Side-chain recognition between a nanobody and a lambda repressor-like protein

The target was a lambda repressor-like protein from an unclassified Guernseyvirinae phage, possibly a single domain of it: MAVNKPKISPLAQRIEAQLVVKGITQADLVRSSGVSQGMLNHLRGGRVGLVDCIKIFNLADALDCDARWLATGEHKK

The starting binder was a nanobody (VHH): QVQLVESGGGLVQAGGSLRLSCAASGSTISDYLMGWYRQAPGKQRELVAAIDTREKIGYADSVKGRFTLSRDNAKNTVYLQMNSLKPEDTAVYYCNVNSGYNYWGQGTQVTVSS

The site lay along the target's helical stretch from Pro10 to Val21, flanked by Arg44, Trp69 and loops near both ends of the chain. At the start, binder Leu33 in CDR1 rested against target Arg14, Ala17 and Trp69, while framework Leu47 covered target Glu16, Ala17 and Val20. In the binder's CDR2, Thr53 hydrogen-bonded to target His75 and Lys56 lay against target Val21. In its CDR3, Asn98 hydrogen-bonded to target Arg14 and the Pro10 backbone, and Asn102 to target Gln13.

All structures and effects on binding described here were computed, and none was measured. Residues are numbered sequentially along each chain, without an antibody numbering scheme. Every mutation was in the binder, and each variant was built on and compared with the reference, the best design up to that point.

1. N102D, in CDR3, strengthened predicted binding. Aspartate kept the hydrogen bond that asparagine had made to target Gln13 and now also lay against that residue and Pro10. Elsewhere, binder Asn98 gained a hydrogen bond to target Gln13, and binder Gln44 and the Arg45 backbone bonded to target Arg44, although binder Thr53 stopped packing on target His75. A carboxylate is a strong hydrogen-bond acceptor and may have suited the glutamine amide better at no cost in size. This variant became the reference.

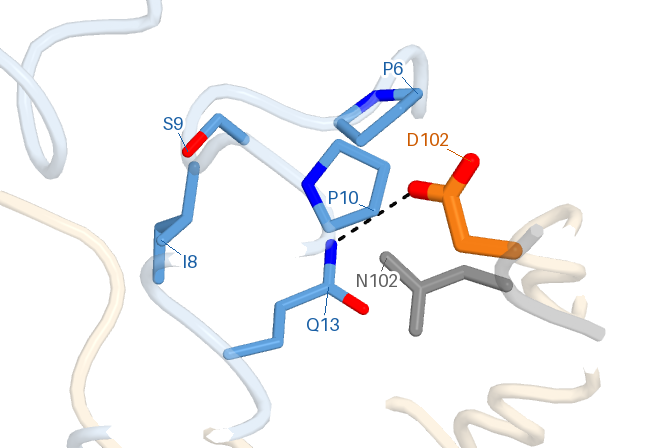
N102D near target Pro10 and Gln13, with the old side chain in gray, the new one in orange and target residues in blue. Dashes in these pictures mark polar contacts in a single prediction; the text counts only contacts that most of the models share.

2. With K56R, in CDR2, predicted binding was weaker. Arginine preserved lysine's contact with target Val21 and reached target Asp64, forming a salt bridge and a hydrogen bond to its backbone. However, binder Tyr37 lost its contact with target Ile8, and the hydrogen bonds to target Arg44 disappeared. The new ion pair was apparently worth too little to offset these distant losses, and Lys56 stayed.

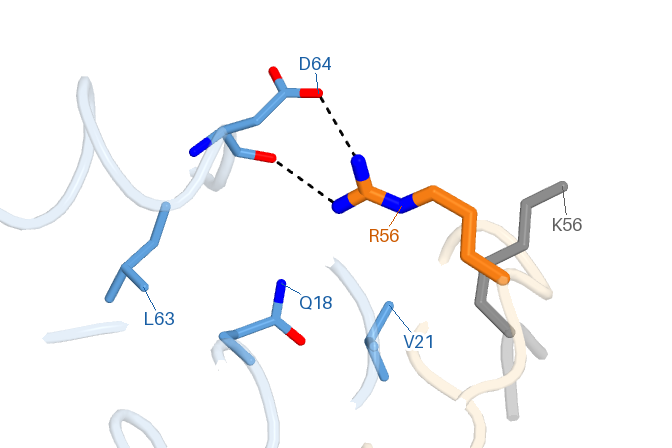
K56R beside target Val21 and Asp64.

3. G100F, in CDR3, made predicted binding much weaker. Glycine had only grazed target Thr72 and Gly73, and the phenyl ring did little more, brushing these residues, Pro10 and Arg14. The backbone of binder Asn98 gained a hydrogen bond to target Arg14, but binder Leu33 lost that same partner, and the contacts of binder Tyr37 with target Ile8 and binder Gln44 with target Arg44 lapsed. The ring seems to have disturbed the fit without finding a hydrophobic pocket. The mutation was discarded.

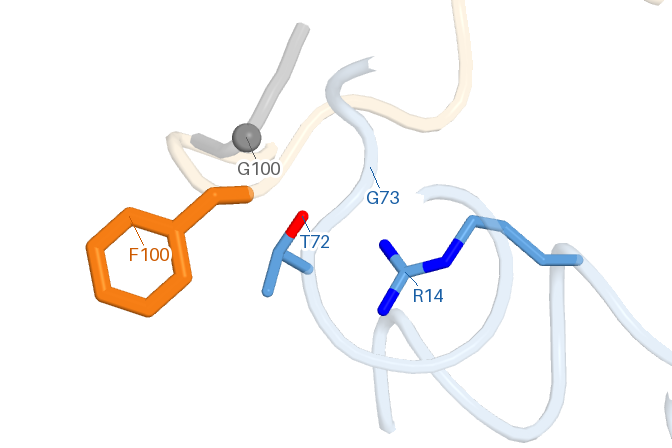
G100F with target Arg14, Thr72 and Gly73.

4. Predicted binding fell sharply with G58I, in CDR2. Glycine had sat at the edge of contact with target Val20 and Val21, which might seem natural partners for isoleucine. Yet the variant could not be placed on the target with confidence, so it had no reliable contacts to examine. There may have been no room for a side chain, or the nanobody may have needed glycine's backbone freedom. The reference was unchanged.

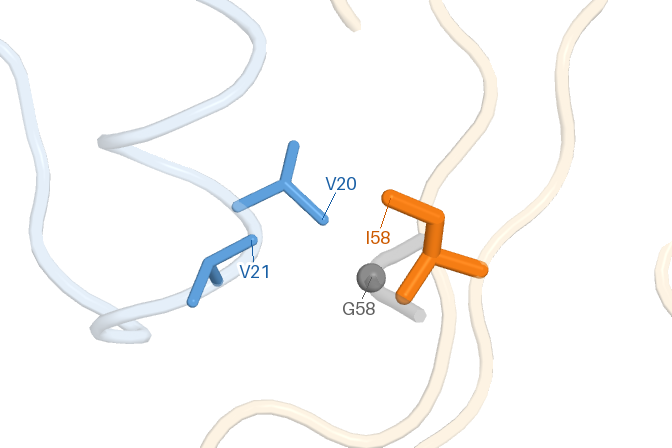
G58I next to target Val20 and Val21.

5. N98V, in CDR3, weakened predicted binding. Asparagine had hydrogen-bonded to target Gln13, Arg14 and the Pro10 backbone. Valine, whose side chain can make no such bonds, simply packed against target Arg14 and Ala17, and the nanobody shifted. The backbone of binder Ser99 picked up a bond to target Arg14, while binder Leu33, Tyr37 and Gln44 lost contact with target Arg14, Ile8 and Arg44, respectively. The amide, able both to donate and to accept hydrogen bonds, had probably helped fix the orientation. Asn98 was retained.

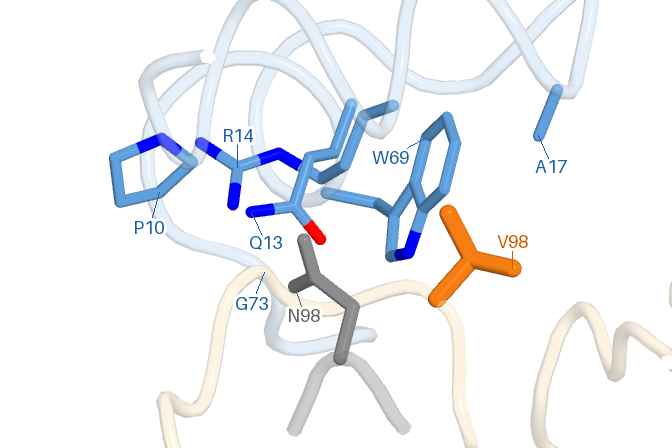
N98V among target Pro10, Gln13, Arg14 and Ala17.

6. The CDR1 mutation L33K gave far weaker predicted binding. Leucine had nestled against target Arg14, Ala17 and Trp69, whereas the lysine variant had no dependable binding geometry. A plausible reading is that lysine lacked the branched, nonpolar tip that fitted this patch, and its positive charge beside an arginine may have added to the cost. It was not kept.

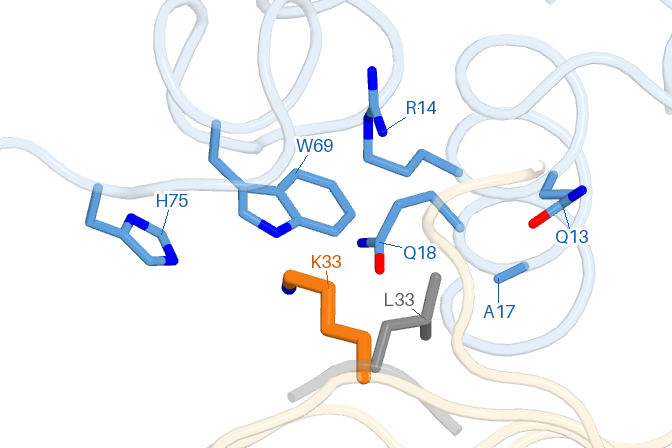
L33K laid onto the earlier design's pose, near target Arg14, Ala17 and Trp69.

7. Predicted binding was stronger with G100R. Where glycine had scarcely met target Thr72 and Gly73, arginine lay against target Glu74 and formed a salt bridge with it. The backbone of binder Ser99 also bonded to target Arg14, although the bond from binder Gln44 to target Arg44 was lost. Together with the phenylalanine result, this suggested that bulk alone was of no use here, and that a long, flexible cation could exploit the acidic loop. Arg100 joined Asp102 in the new reference.

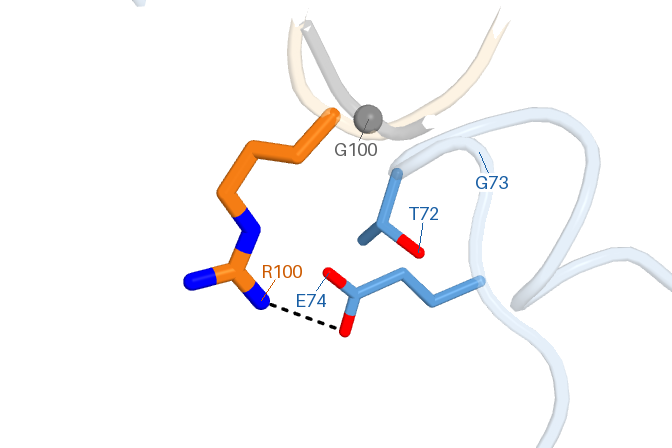
G100R alongside target Thr72, Gly73 and Glu74.

8. L33I caused a large drop in predicted binding. In place of leucine's fit against target Arg14, Ala17 and Trp69, no convincing arrangement of the complex emerged. Isoleucine matches leucine in volume and is similarly hydrophobic, but it branches one carbon closer to the backbone. The patch therefore appeared to select for shape as well as nonpolar character, and Leu33 remained.

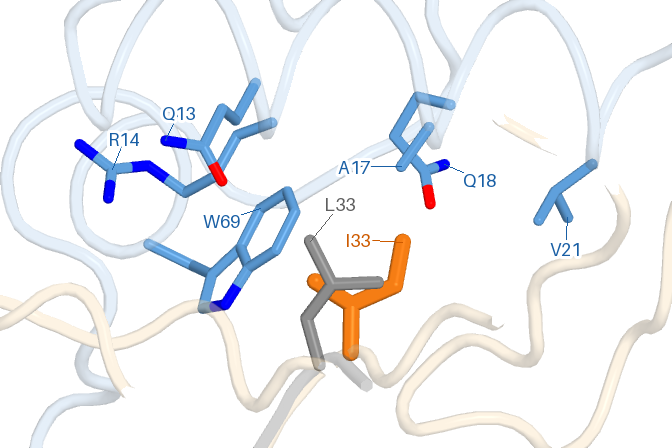
L33I facing target Arg14, Ala17 and Trp69.

9. Much weaker predicted binding followed D102Q. Glutamine still lay against target Pro10 and Gln13, but it exchanged aspartate's hydrogen bond to Gln13 for one to the target's Ile8 backbone. Binder Tyr37 and Asn98 made new contacts with target Gln13, while binder Ala50 lost its packing on target Ala17 and binder Arg100 its packing on target Glu74. Since aspartate had also outperformed asparagine, the position seemed to prefer a short, charged acceptor to a neutral amide. Asp102 was kept.

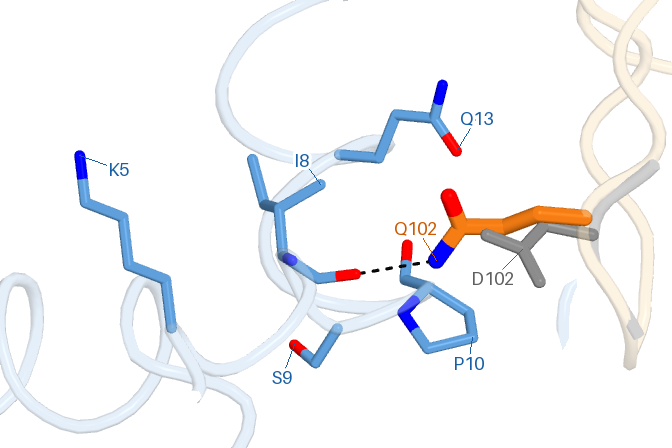
D102Q with target Ile8, Pro10 and Gln13.

10. R100A left predicted binding far weaker. The packing and salt bridge with target Glu74 vanished, and alanine offered only a backbone-to-backbone hydrogen bond with target Thr72. Like glycine and phenylalanine, it had no charge with which to engage the glutamate, supporting the inference that arginine's reach and charge lay behind its advantage. The reference kept Arg100.

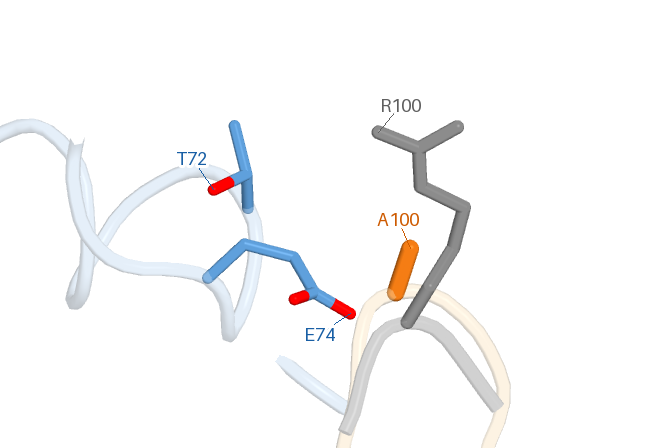
R100A near target Thr72 and Glu74.

11. With G58S, predicted binding dropped steeply. Serine is a small addition to a glycine that had only skimmed target Val20 and Val21, yet the position of the nanobody became uncertain, as it had with isoleucine. Excess bulk alone was thus a less likely explanation than a need for no side chain at all. Gly58 stayed.

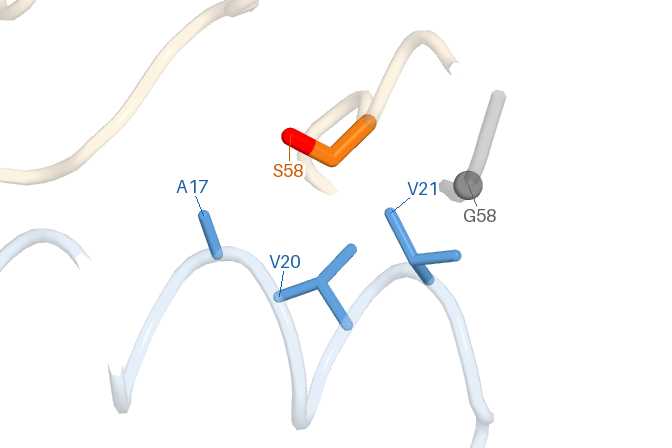
G58S close to target Ala17, Val20 and Val21.

12. T53N+N96F, pairing mutations in CDR2 and CDR3, produced stronger predicted binding. Position 53 gave up threonine's hydrogen bond to target His75, and asparagine settled against target Trp69. At position 96, asparagine's hydrogen bond to target Gln13 was replaced by packing of the phenyl ring on that residue. In addition, binder Trp104 met target Gln13, binder Tyr37 hydrogen-bonded to target Glu16, and binder Asp102 formed a salt bridge with target Lys5. Closer packing may have outweighed the lost polar bonds, but neither mutation was tested alone, so the credit could not be divided. Both were carried forward.

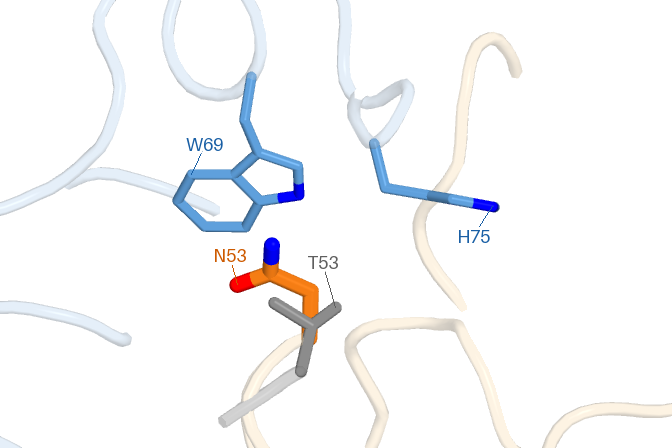
T53N, from the variant T53N+N96F, beside target Trp69 and His75.

13. K56R, made on this newer reference, left predicted binding essentially unchanged. Lysine now hardly reached target Val21. Arginine packed against it and again made a salt bridge and a backbone hydrogen bond with target Asp64, while binder Asn53 gained contact with target His75. The ion pair had therefore formed in both backgrounds without a predicted benefit, perhaps because exposed charges are already well satisfied by water. Lys56 was retained.

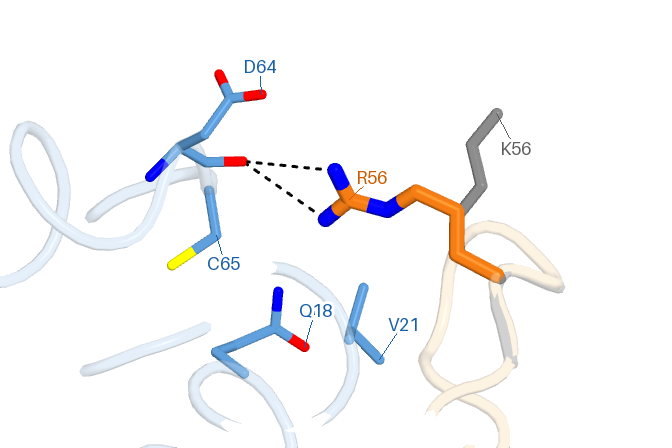
K56R with target Val21 and Asp64.

14. Y59S, in CDR2, made no appreciable difference to predicted binding. Tyrosine and serine alike had only a glancing contact with target Val20. The aromatic ring evidently contributed little to recognition, even though it immediately followed the sensitive Gly58. With nothing gained, the reference kept Tyr59.

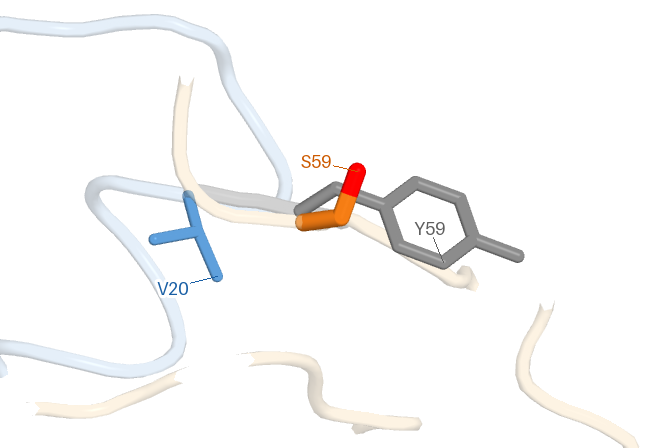
Y59S near target Val20.

15. Predicted binding was much weaker for L33S. Serine lost leucine's contact with target Arg14 and only brushed target Ala17 and Trp69. Binder Arg45 gained a salt bridge with target Glu16, and binder Tyr94 engaged target Asn4. Against this, binder Tyr37 left target Ile8, and the hydrogen bonds from the binder's Arg45 backbone to target Arg44 and from its Asp102 to target Gln13 broke. Serine was probably too small and polar to fill the patch, and like lysine and isoleucine it could not reproduce leucine's shape. It was discarded.

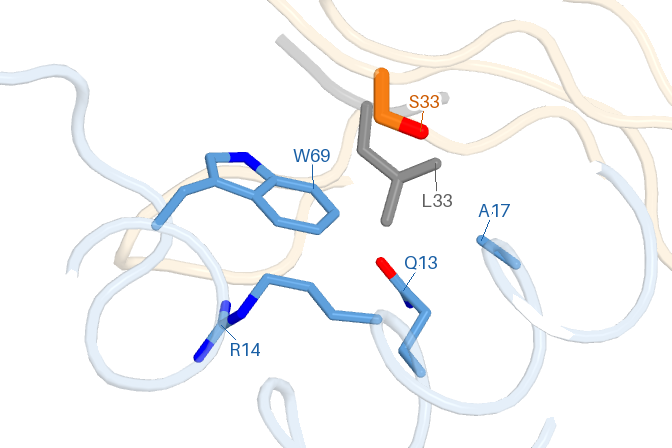
L33S opposite target Arg14, Ala17 and Trp69.

16. G58Y weakened predicted binding greatly. Glycine's slight contact with target Val20 and Val21 gave way to a complex that could not be modelled reliably. Aliphatic, small polar and aromatic replacements had all behaved alike, consistent with a requirement for glycine, though whether for clearance or for backbone conformation remained unresolved. The reference stood.

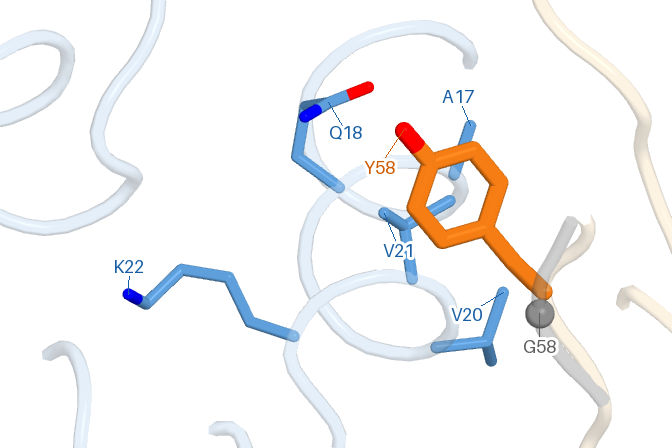
G58Y laid onto the earlier design's pose, near target Val20 and Val21.

The best design was variant 12, which carried T53N+N96F+G100R+N102D and had far stronger predicted binding than the starting nanobody, with a confidently modelled interface: QVQLVESGGGLVQAGGSLRLSCAASGSTISDYLMGWYRQAPGKQRELVAAIDNREKIGYADSVKGRFTLSRDNAKNTVYLQMNSLKPEDTAVYYCFVNSRYDYWGQGTQVTVSS

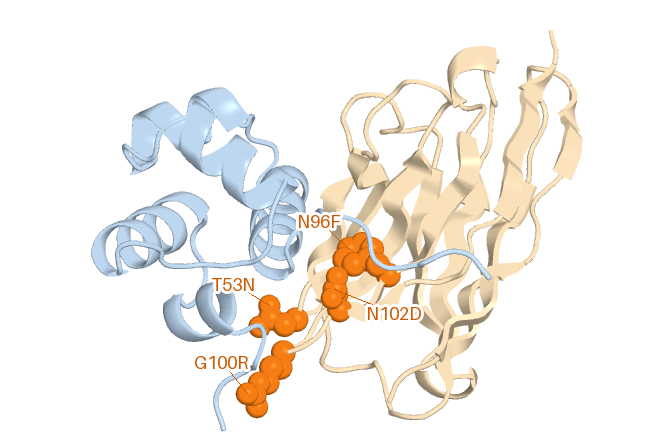
The final complex, with the target in pale blue, the binder in pale orange and side chains that differ from the start as orange spheres.

Overall, the predictions favored a closely fitted nonpolar surface along the target helix. They called for leucine at binder position 33, against target Arg14, Ala17 and Trp69, and glycine at position 58, beside target Val20 and Val21. Binder Leu47 and Ala50 completed this surface, and framework Tyr37, Arg45 and Trp104 covered the target's N-terminal segment, although none of these was varied.

In CDR3, the predictions favored an amide at position 98 to bond with target Gln13, Arg14 and the Pro10 backbone, and a short acid at 102 facing target Gln13 and Lys5. They also favored arginine at 100 against target Glu74, where the final model retained the packing but no longer showed the salt bridge. Binder Phe96 on target Gln13 and binder Asn53 on target Trp69 were supported only as a pair, and binder position 59 tolerated loss of its ring.

The changes to avoid, on these predictions, were altering the shape or polarity of binder Leu33, adding a side chain at 58, placing a nonpolar residue at 98 or 100, and replacing the acid at 102 with an amide. Reaching for target Asp64 from binder position 56 brought no predicted advantage, a reminder that a new contact has to be weighed against the fit of the whole interface.